# Reading a nanobody interface on a DUF86 protein

A methionine, flexible and hydrophobic, lies amid the helices of this site, with charged residues nearby. The target is a DUF86 domain-containing protein from Methylocystaceae, and the binder is a nanobody, numbered sequentially along its chain.

Target sequence: MRRKTPLAPVGHMLESAVLALSYVEGMSKDDFVADRRTRQAVVMNLLIIGEMAGRLARDHNEFCAKYPDAPWLKMTSMRNRIAHGYFELDLDIVWDTVNYSLPELIAFLEPIHKELLRQDSRC

Starting nanobody: EVQLVESGGGLVQAGGSLRLFCAASGFTFSSYRYAWLRQAPGKRREWVALIRPKGGTLYADSVKDRFTISRDNAKNTVSLQMNSLKPEDTAIYFCARADWFAYDLWGQGTQVTVSS

Predicted starting complex, target first:
Amino acid sequence: MRRKTPLAPVGHMLESAVLALSYVEGMSKDDFVADRRTRQAVVMNLLIIGEMAGRLARDHNEFCAKYPDAPWLKMTSMRNRIAHGYFELDLDIVWDTVNYSLPELIAFLEPIHKELLRQDSRC
Amino acid sequence: EVQLVESGGGLVQAGGSLRLFCAASGFTFSSYRYAWLRQAPGKRREWVALIRPKGGTLYADSVKDRFTISRDNAKNTVSLQMNSLKPEDTAIYFCARADWFAYDLWGQGTQVTVSS
């Protein structure tokens, strides 16, 4: 059986971060607060990121140890809080997360994902 | 013990200045975002200012150019410098730590009263 790698979780995190950022493109904060559909789509993508970070922490701890600057445990904990407090979001924080935290995460994950793809293509 | 503790509130004349402090303990301070929020009597709590781990800041329109949020990672503190104070700035001011979705740790609040 082929050994699982961090490629799929990292790829899902990157995809979800890019999608969430794209959903708010061209919006003001007031537009975002007023747009329930966009808010729900953004929150779902943040949840996916937290779930994938949890998988990395459980299944690929040596990989996570290479990147101590990434807040793997905090991202995992955020996923659990959404499950218990679904409608008690602080929209000013969610807005700031999408516009300022996700671009940093994307910039962090892109070179890692590219290297994982390169490794996976080898025999 | 994980906590945030505000200080520096008090009574000040309109046009005056005041500096609030928020001391963090029991967790790794430097990796979090922090905010100041305030609640006036009979009103909902409102966001005032936010500071990111790398020092970027954001302000509510009502306090822009009058208030300055700052952080000191060596001392584990967040500060709010409040200048040109107005009576409508009267409120209980809260320091809060944020994760990606919400404020997950709150201080007890400190009263700021601006007399006319």
């Amino acid at each position: 059986m082929r050994r699982k790698t961090p490629l799929a979780p990292v790829g899902h995190m990157l995809e979800s971060a890019v999608l969430a950022l794209s959903y708010v493109e061209g919006m003001s904060k007031d537009d975002f607060v007023a747009d329930r559909r966009t808010r729900q789509a953004v929150v779902m993508n943040l949840l996916i990121i937290g779930e994938m970070a949890g998988r990395l922490a459980r299944d690929h701890n040596e990989f996570c140890a290479k990147y101590p600057d990434a807040p793997w445990l905090k991202m995992t904990s955020m996923r659990n809080r959404i499950a218990h407090g679904y409608f008690e979001l602080d929209l000013d924080i969610v807005w700031d997360t999408v516009n300022y935290s996700l671009p940093e995460l994307i910039a962090f994950l892109e070179p890692i994902h590219k290297e994982l793809l390169r490794q996976d293509s080898r025999c | 013990e994980v906590q945030l503790v505000e200080s520096g509130g008090g009574l000040v004349q309109a046009g005056g200045s005041l500096r609030l402090f928020c001391a963090a303990s029991g967790f790794t301070f430097s990796s979090y975002r922090y905010a100041w929020l305030r609640q006036a009597p009979g009103k909902r709590r409102e966001w005032v200012a936010l500071i990111r781990p790398k020092g970027g800041t954001l302000y509510a329109d009502s306090v822009k150019d009058r208030f300055t949020i700052s952080r000191d990672n060596a001392k584990n503190t967040v500060s709010l410098q409040m200048n040109s104070l107005k009576p409508e700035d009267t409120a209980i001011y809260f320091c809060a730590r944020a994760d990606w979705f919400a404020y997950d740790l709150w201080g007890q609040g400190t009263q700021v009263t601006v007399s006319s």

Every structure and every verdict on binding here is computed rather than measured. Each trial makes substitutions in the incumbent, the best nanobody so far.

## Trial 1: A102S

What does adding a hydroxyl in CDR3 do?

Prediction: The modelled interface deteriorates. The binder's Ala102 rests against target Asp90, but the serine variant has no reliable pose to explain the loss.

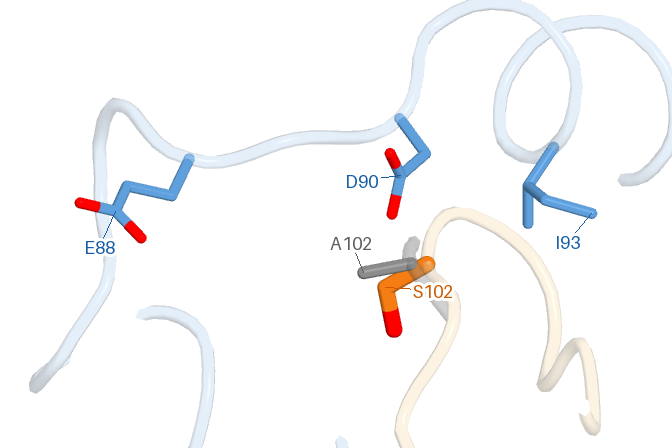
A102S overlaid on the earlier pose near Glu88, Asp90 and Ile93, with the old side chain gray, the new orange and target residues blue. The close-ups each come from a single predicted structure, whose polar contacts are dashed; some don't hold up in repeat predictions, and the text doesn't count them.

## Trial 2: R52K, W100F, F101K

How do two lysines and a smaller ring fare?

Prediction: They come out far behind, with no dependable pose. The binder's Trp100 and Phe101 both cover target Leu46 and Met78, while its Arg52 pairs with target Asp96. Charge at the hydrophobic position 101 is a plausible but unisolated cause.

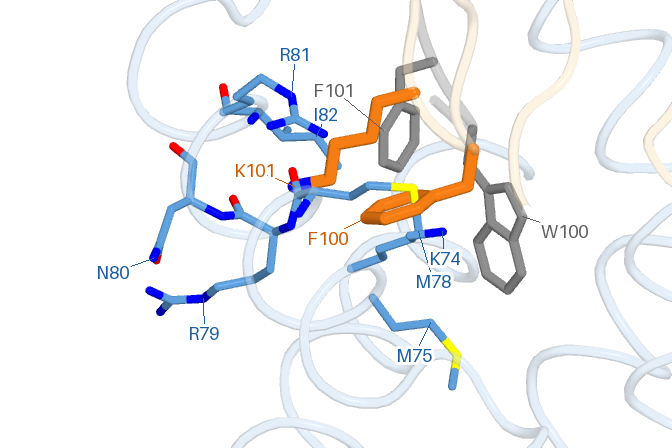
W100F and F101K overlaid on the earlier pose near target Met78, Arg81 and Ile82.

## Trial 3: P53R

What happens when a CDR2 proline becomes arginine?

Prediction: Predicted affinity decreases. The binder's Pro53 has no consistent target contact and the variant's placement is uncertain, so contacts offer no explanation. Proline may help shape the loop.

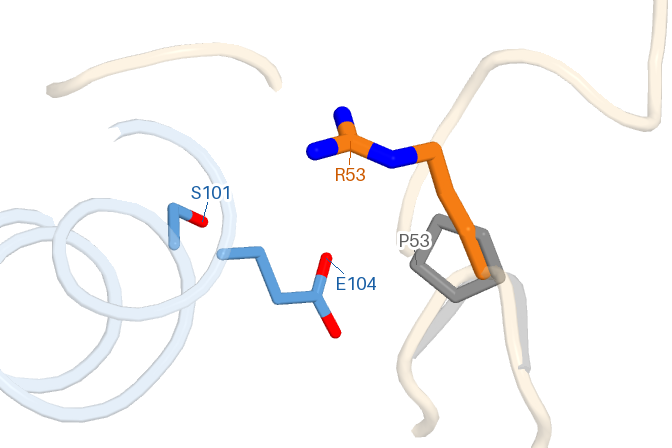
P53R overlaid on the earlier pose near target Ser101 and Glu104.

## Trial 4: D99W

How does tryptophan compare with aspartate in CDR3?

Prediction: It comes out behind. The binder's Asp99 touches target Met78 and forms a salt bridge with Arg81. Tryptophan cannot supply that charge, a likely cost, though its own contacts are unresolved.

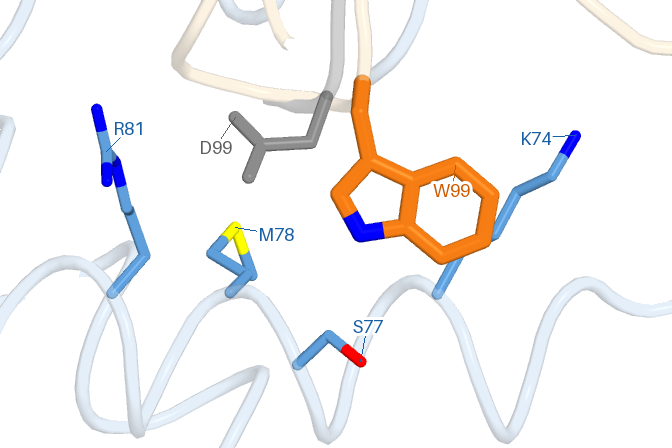
D99W with target Lys74, Met78 and Arg81.

## Trial 5: R33Y, R52Y

What follows when two arginines become tyrosines?

Prediction: The modelled interface deteriorates sharply. The binder's Arg33 and Arg52 both form salt bridges with target Asp96. No convincing pose emerges, but neutral rings would leave that carboxylate without either positive partner.

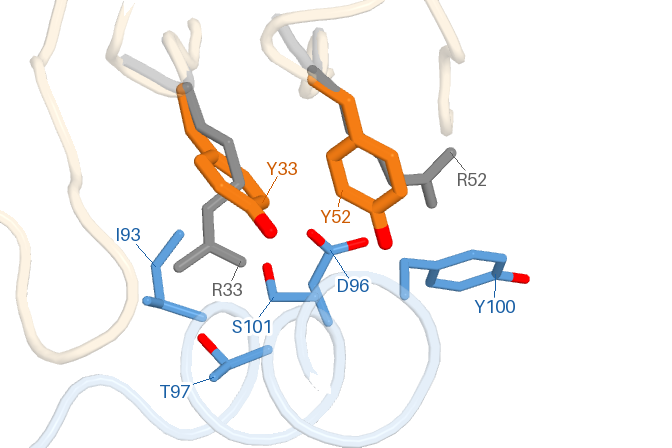
R33Y and R52Y overlaid on the earlier pose near target Asp96, Thr97 and Tyr100.

## Trial 6: R52H, W100T

What do smaller residues in CDR2 and CDR3 change?

Prediction: Predicted affinity decreases, and the pose is uncertain. Threonine probably covers less of target Met75, Met78 and Thr97 than tryptophan, and histidine is a doubtful charge partner for Asp96. Either could matter.

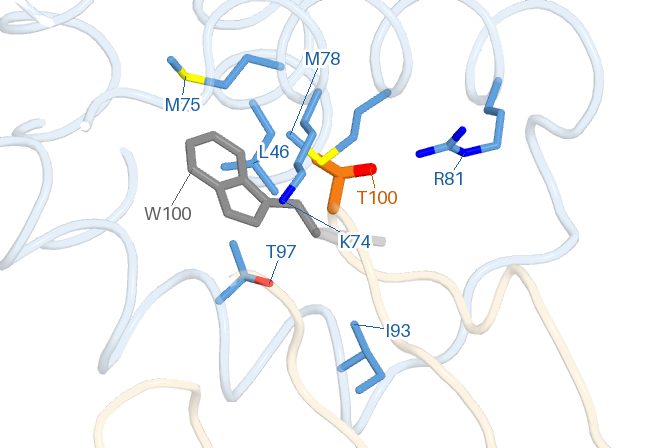
W100T overlaid on the earlier pose near target Met75, Met78 and Thr97.

## Trial 7: S31G, R33S, D104E

How does trimming CDR1 while lengthening a CDR3 acid turn out?

Prediction: The variant falls behind, without a trustworthy pose. The binder's Ser31 hydrogen-bonds to target Lys74, and its Asp104 only grazes Arg81. Losing Arg33's links to target Asp96 and Thr97 seems the likeliest cost.

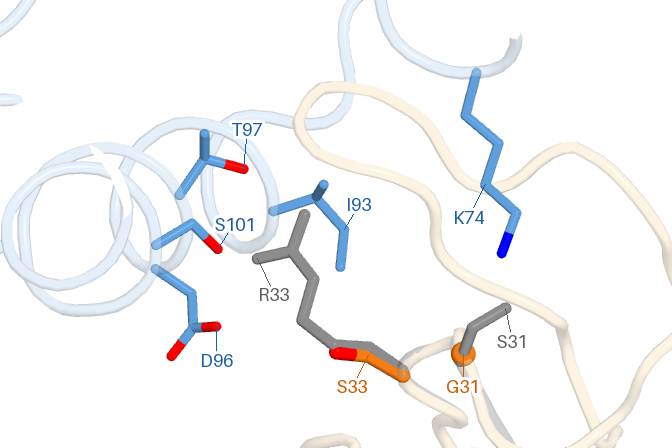
R33S and S31G overlaid on the earlier pose near target Lys74, Asp96 and Thr97.

## Trial 8: S31E, F101V

What comes of an acid in CDR1 and a valine in CDR3?

Prediction: The modelled interface improves greatly, making this the incumbent. The binder's Val101 keeps phenylalanine's contacts with target Met78 and Leu89 and its backbone bond to Asp90, trading Leu46 and Ile82 for Arg81 and Val94. Binder Glu31 meets target Lys74 through a backbone hydrogen bond. Compact valine may seat the loop better, but neither substitution is tested alone.

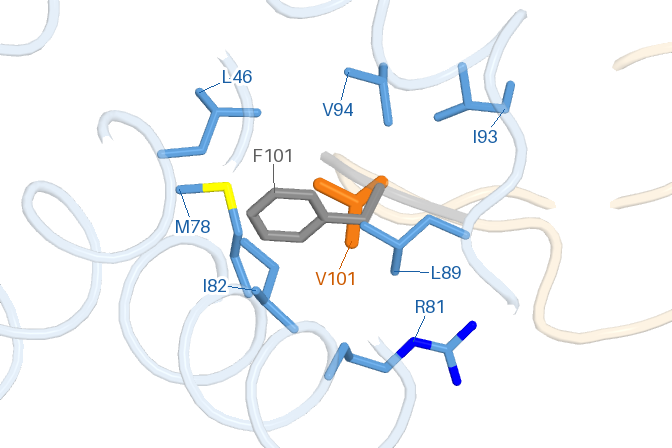
F101V with target Met78, Arg81, Leu89 and Val94.

## Trial 9: L50S, K54V, L58V

What happens when three CDR2 side chains shrink?

Prediction: Predicted affinity decreases steeply. Binder position 50 stops packing against target Asp96, and position 54 loses its salt bridge to target Glu104. Position 58 skims Asp96 both before and after, making it the least likely cause.

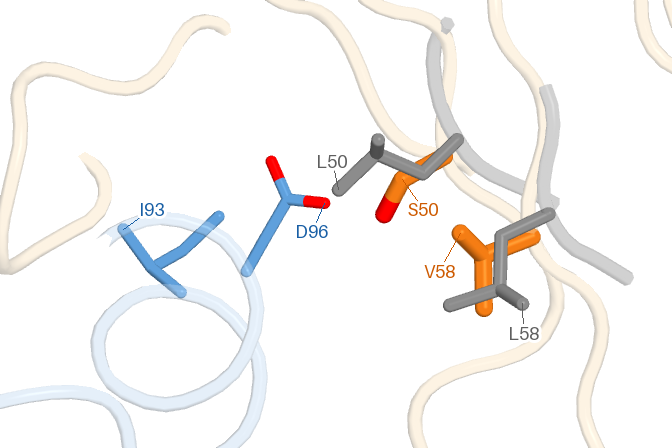
L50S and L58V with target Ile93 and Asp96.

## Trial 10: Y32L, V101I, Y103W

How does this set of hydrophobic replacements compare?

Prediction: It comes out far behind. The binder's Ile101 reaches target Ile82 but loses the backbone bond to Asp90. Binder Trp103 lacks tyrosine's hydrogen bonds to target Arg81 and Asp92, while position 32 still only brushes Lys74. Extra bulk may displace CDR3 from its polar anchors.

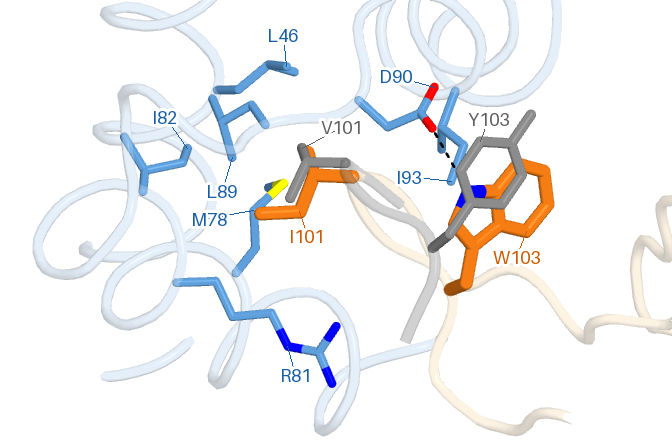
V101I and Y103W with target Arg81, Ile82, Asp90 and Ile93.

## Trial 11: A98P, W100F, A102S

What does reworking three CDR3 positions do?

Prediction: The modelled interface improves, and this becomes the incumbent. The binder's Phe100 keeps tryptophan's contacts, including target Met75, Met78 and Thr97. Binder Ser102 adds a hydrogen bond to target Arg81, and Pro98 retains contact with target Ile93, perhaps stiffening the loop. A102S lost on its own earlier, so its effect may depend on its neighbours.

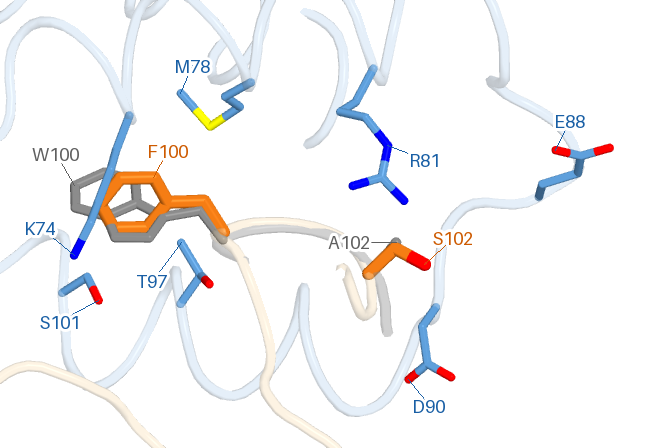
W100F and A102S with target Met78, Arg81, Asp90 and Thr97.

## Trial 12: L50M, K54R, S102L

How do three longer side chains fare?

Prediction: Predicted affinity decreases markedly, and no credible pose remains. Leucine cannot make binder Ser102's side-chain hydrogen bond to target Arg81. The other substitutions alter partners of target Asp96 and Glu104, so the cause stays open.

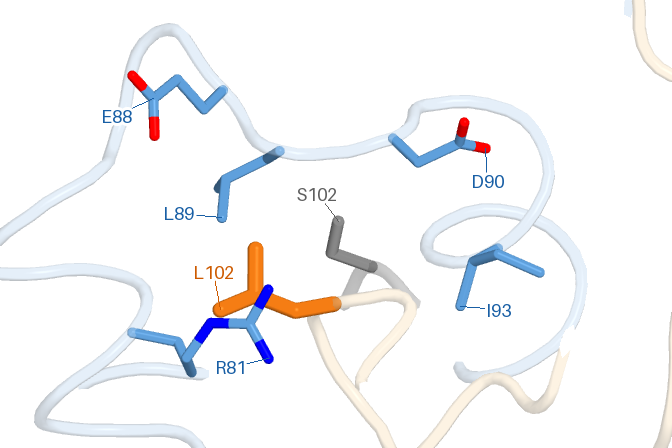
S102L overlaid on the earlier pose near target Arg81, Glu88 and Asp90.

## Trial 13: R52H, P98A

What follows from histidine in CDR2 and a return to alanine in CDR3?

Prediction: The pair comes out behind. The binder's His52 still touches target Tyr100, but offers Asp96 a hydrogen bond in place of a salt bridge. Binder Ala98 contacts target Ile93 as proline does. Lost charge or a looser loop could be responsible.

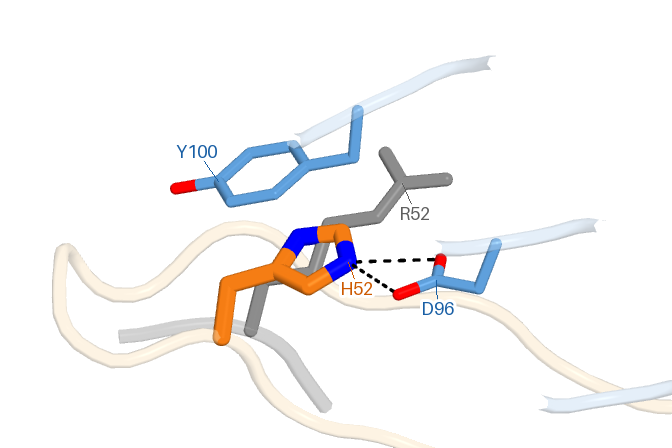
R52H with target Asp96 and Tyr100.

## Trial 14: L50T

What does threonine do in place of this leucine?

Prediction: The modelled interface deteriorates greatly. The binder's Thr50 no longer holds contact with target Asp96, and its framework Trp47 loses target Asp92. Leucine's size and shape probably support this side of the interface, consistent with the earlier serine and methionine variants.

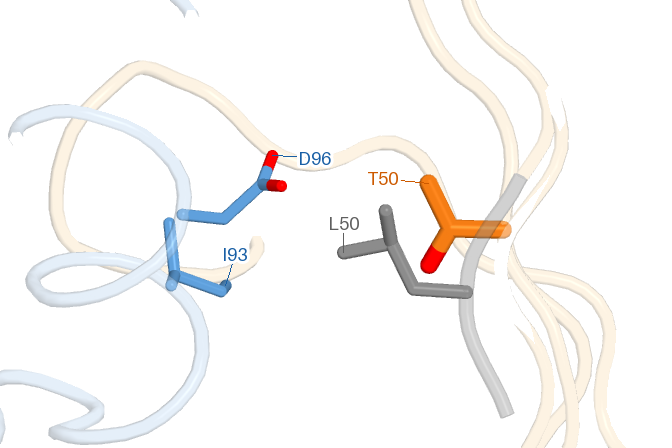
L50T with target Ile93 and Asp96.

## Trial 15: E31D, F100L

How do a shorter acid and an aliphatic side chain compare?

Prediction: Predicted affinity is essentially unchanged, and the incumbent stays. The binder's Leu100 lets go of target Pro71 and Ser101 but keeps Lys74, Met75, Met78 and Thr97. Binder Asp31 makes a backbone hydrogen bond with target Lys74. An aromatic ring appears optional at position 100.

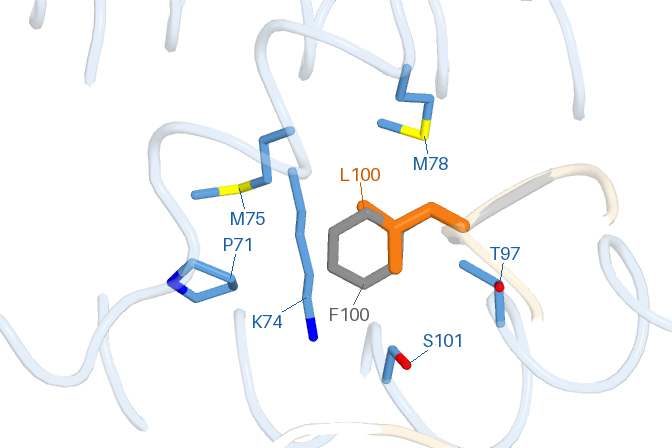
F100L with target Lys74, Met75, Met78 and Thr97.

## Trial 16: L58S

What happens when this CDR2 leucine becomes serine?

Prediction: Predicted affinity increases, giving a new incumbent. The binder's Leu58 grazes target Trp95 and Asp96, and serine grazes only Asp96. The salt bridge from binder Lys54 to target Glu104 disappears. These contacts do not explain the gain, though a polar residue may suit this edge.

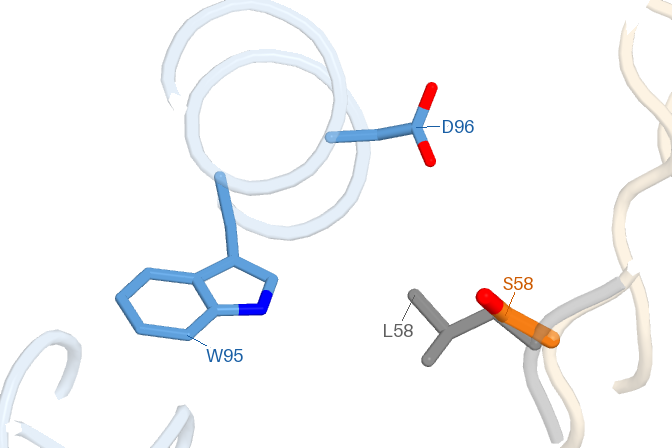
L58S with target Trp95 and Asp96.

## The resulting design

The best design carries S31E, L58S, A98P, W100F, F101V and A102S. It comes out far ahead of the start in the prediction, with a confidently modelled interface.

Final nanobody: EVQLVESGGGLVQAGGSLRLFCAASGFTFSEYRYAWLRQAPGKRREWVALIRPKGGTSYADSVKDRFTISRDNAKNTVSLQMNSLKPEDTAIYFCARPDFVSYDLWGQGTQVTVSS

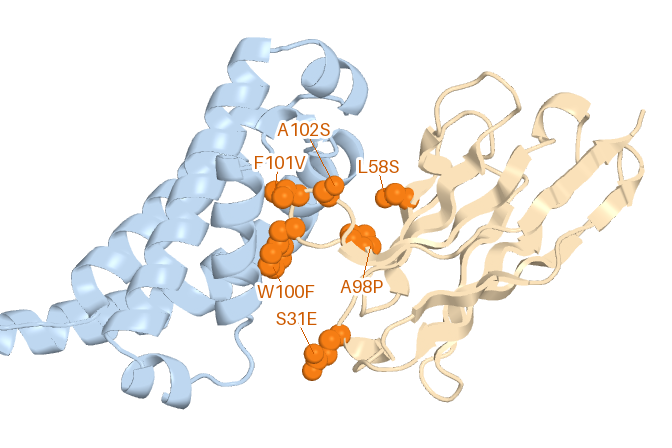
The whole final complex, target pale blue and binder pale orange, with side chains that differ from the start as orange spheres.

## What this target wants

The predictions favor a hydrophobic CDR3 tip around target Met78. Binder position 100 suits phenylalanine, with leucine apparently tolerated. Position 101 suits a compact valine that keeps the backbone bond to target Asp90.

Around that core, they favor binder Arg33 and Arg52 facing target Asp96, with Leu50 packed alongside, and binder Asp99 paired with target Arg81. Binder Pro98 and Tyr103 lie against target Ile93, and Ser102 ends up bonded to the backbone of target Glu88. Serine suits binder position 58, and the bridge to target Glu104 appears dispensable.

They argue against neutralizing the binder's Arg33, Arg52 or Asp99, shrinking Leu50 or replacing Pro53. Charge or added bulk at binder positions 101 to 103 also looks unfavorable, although that evidence comes only from combined substitutions.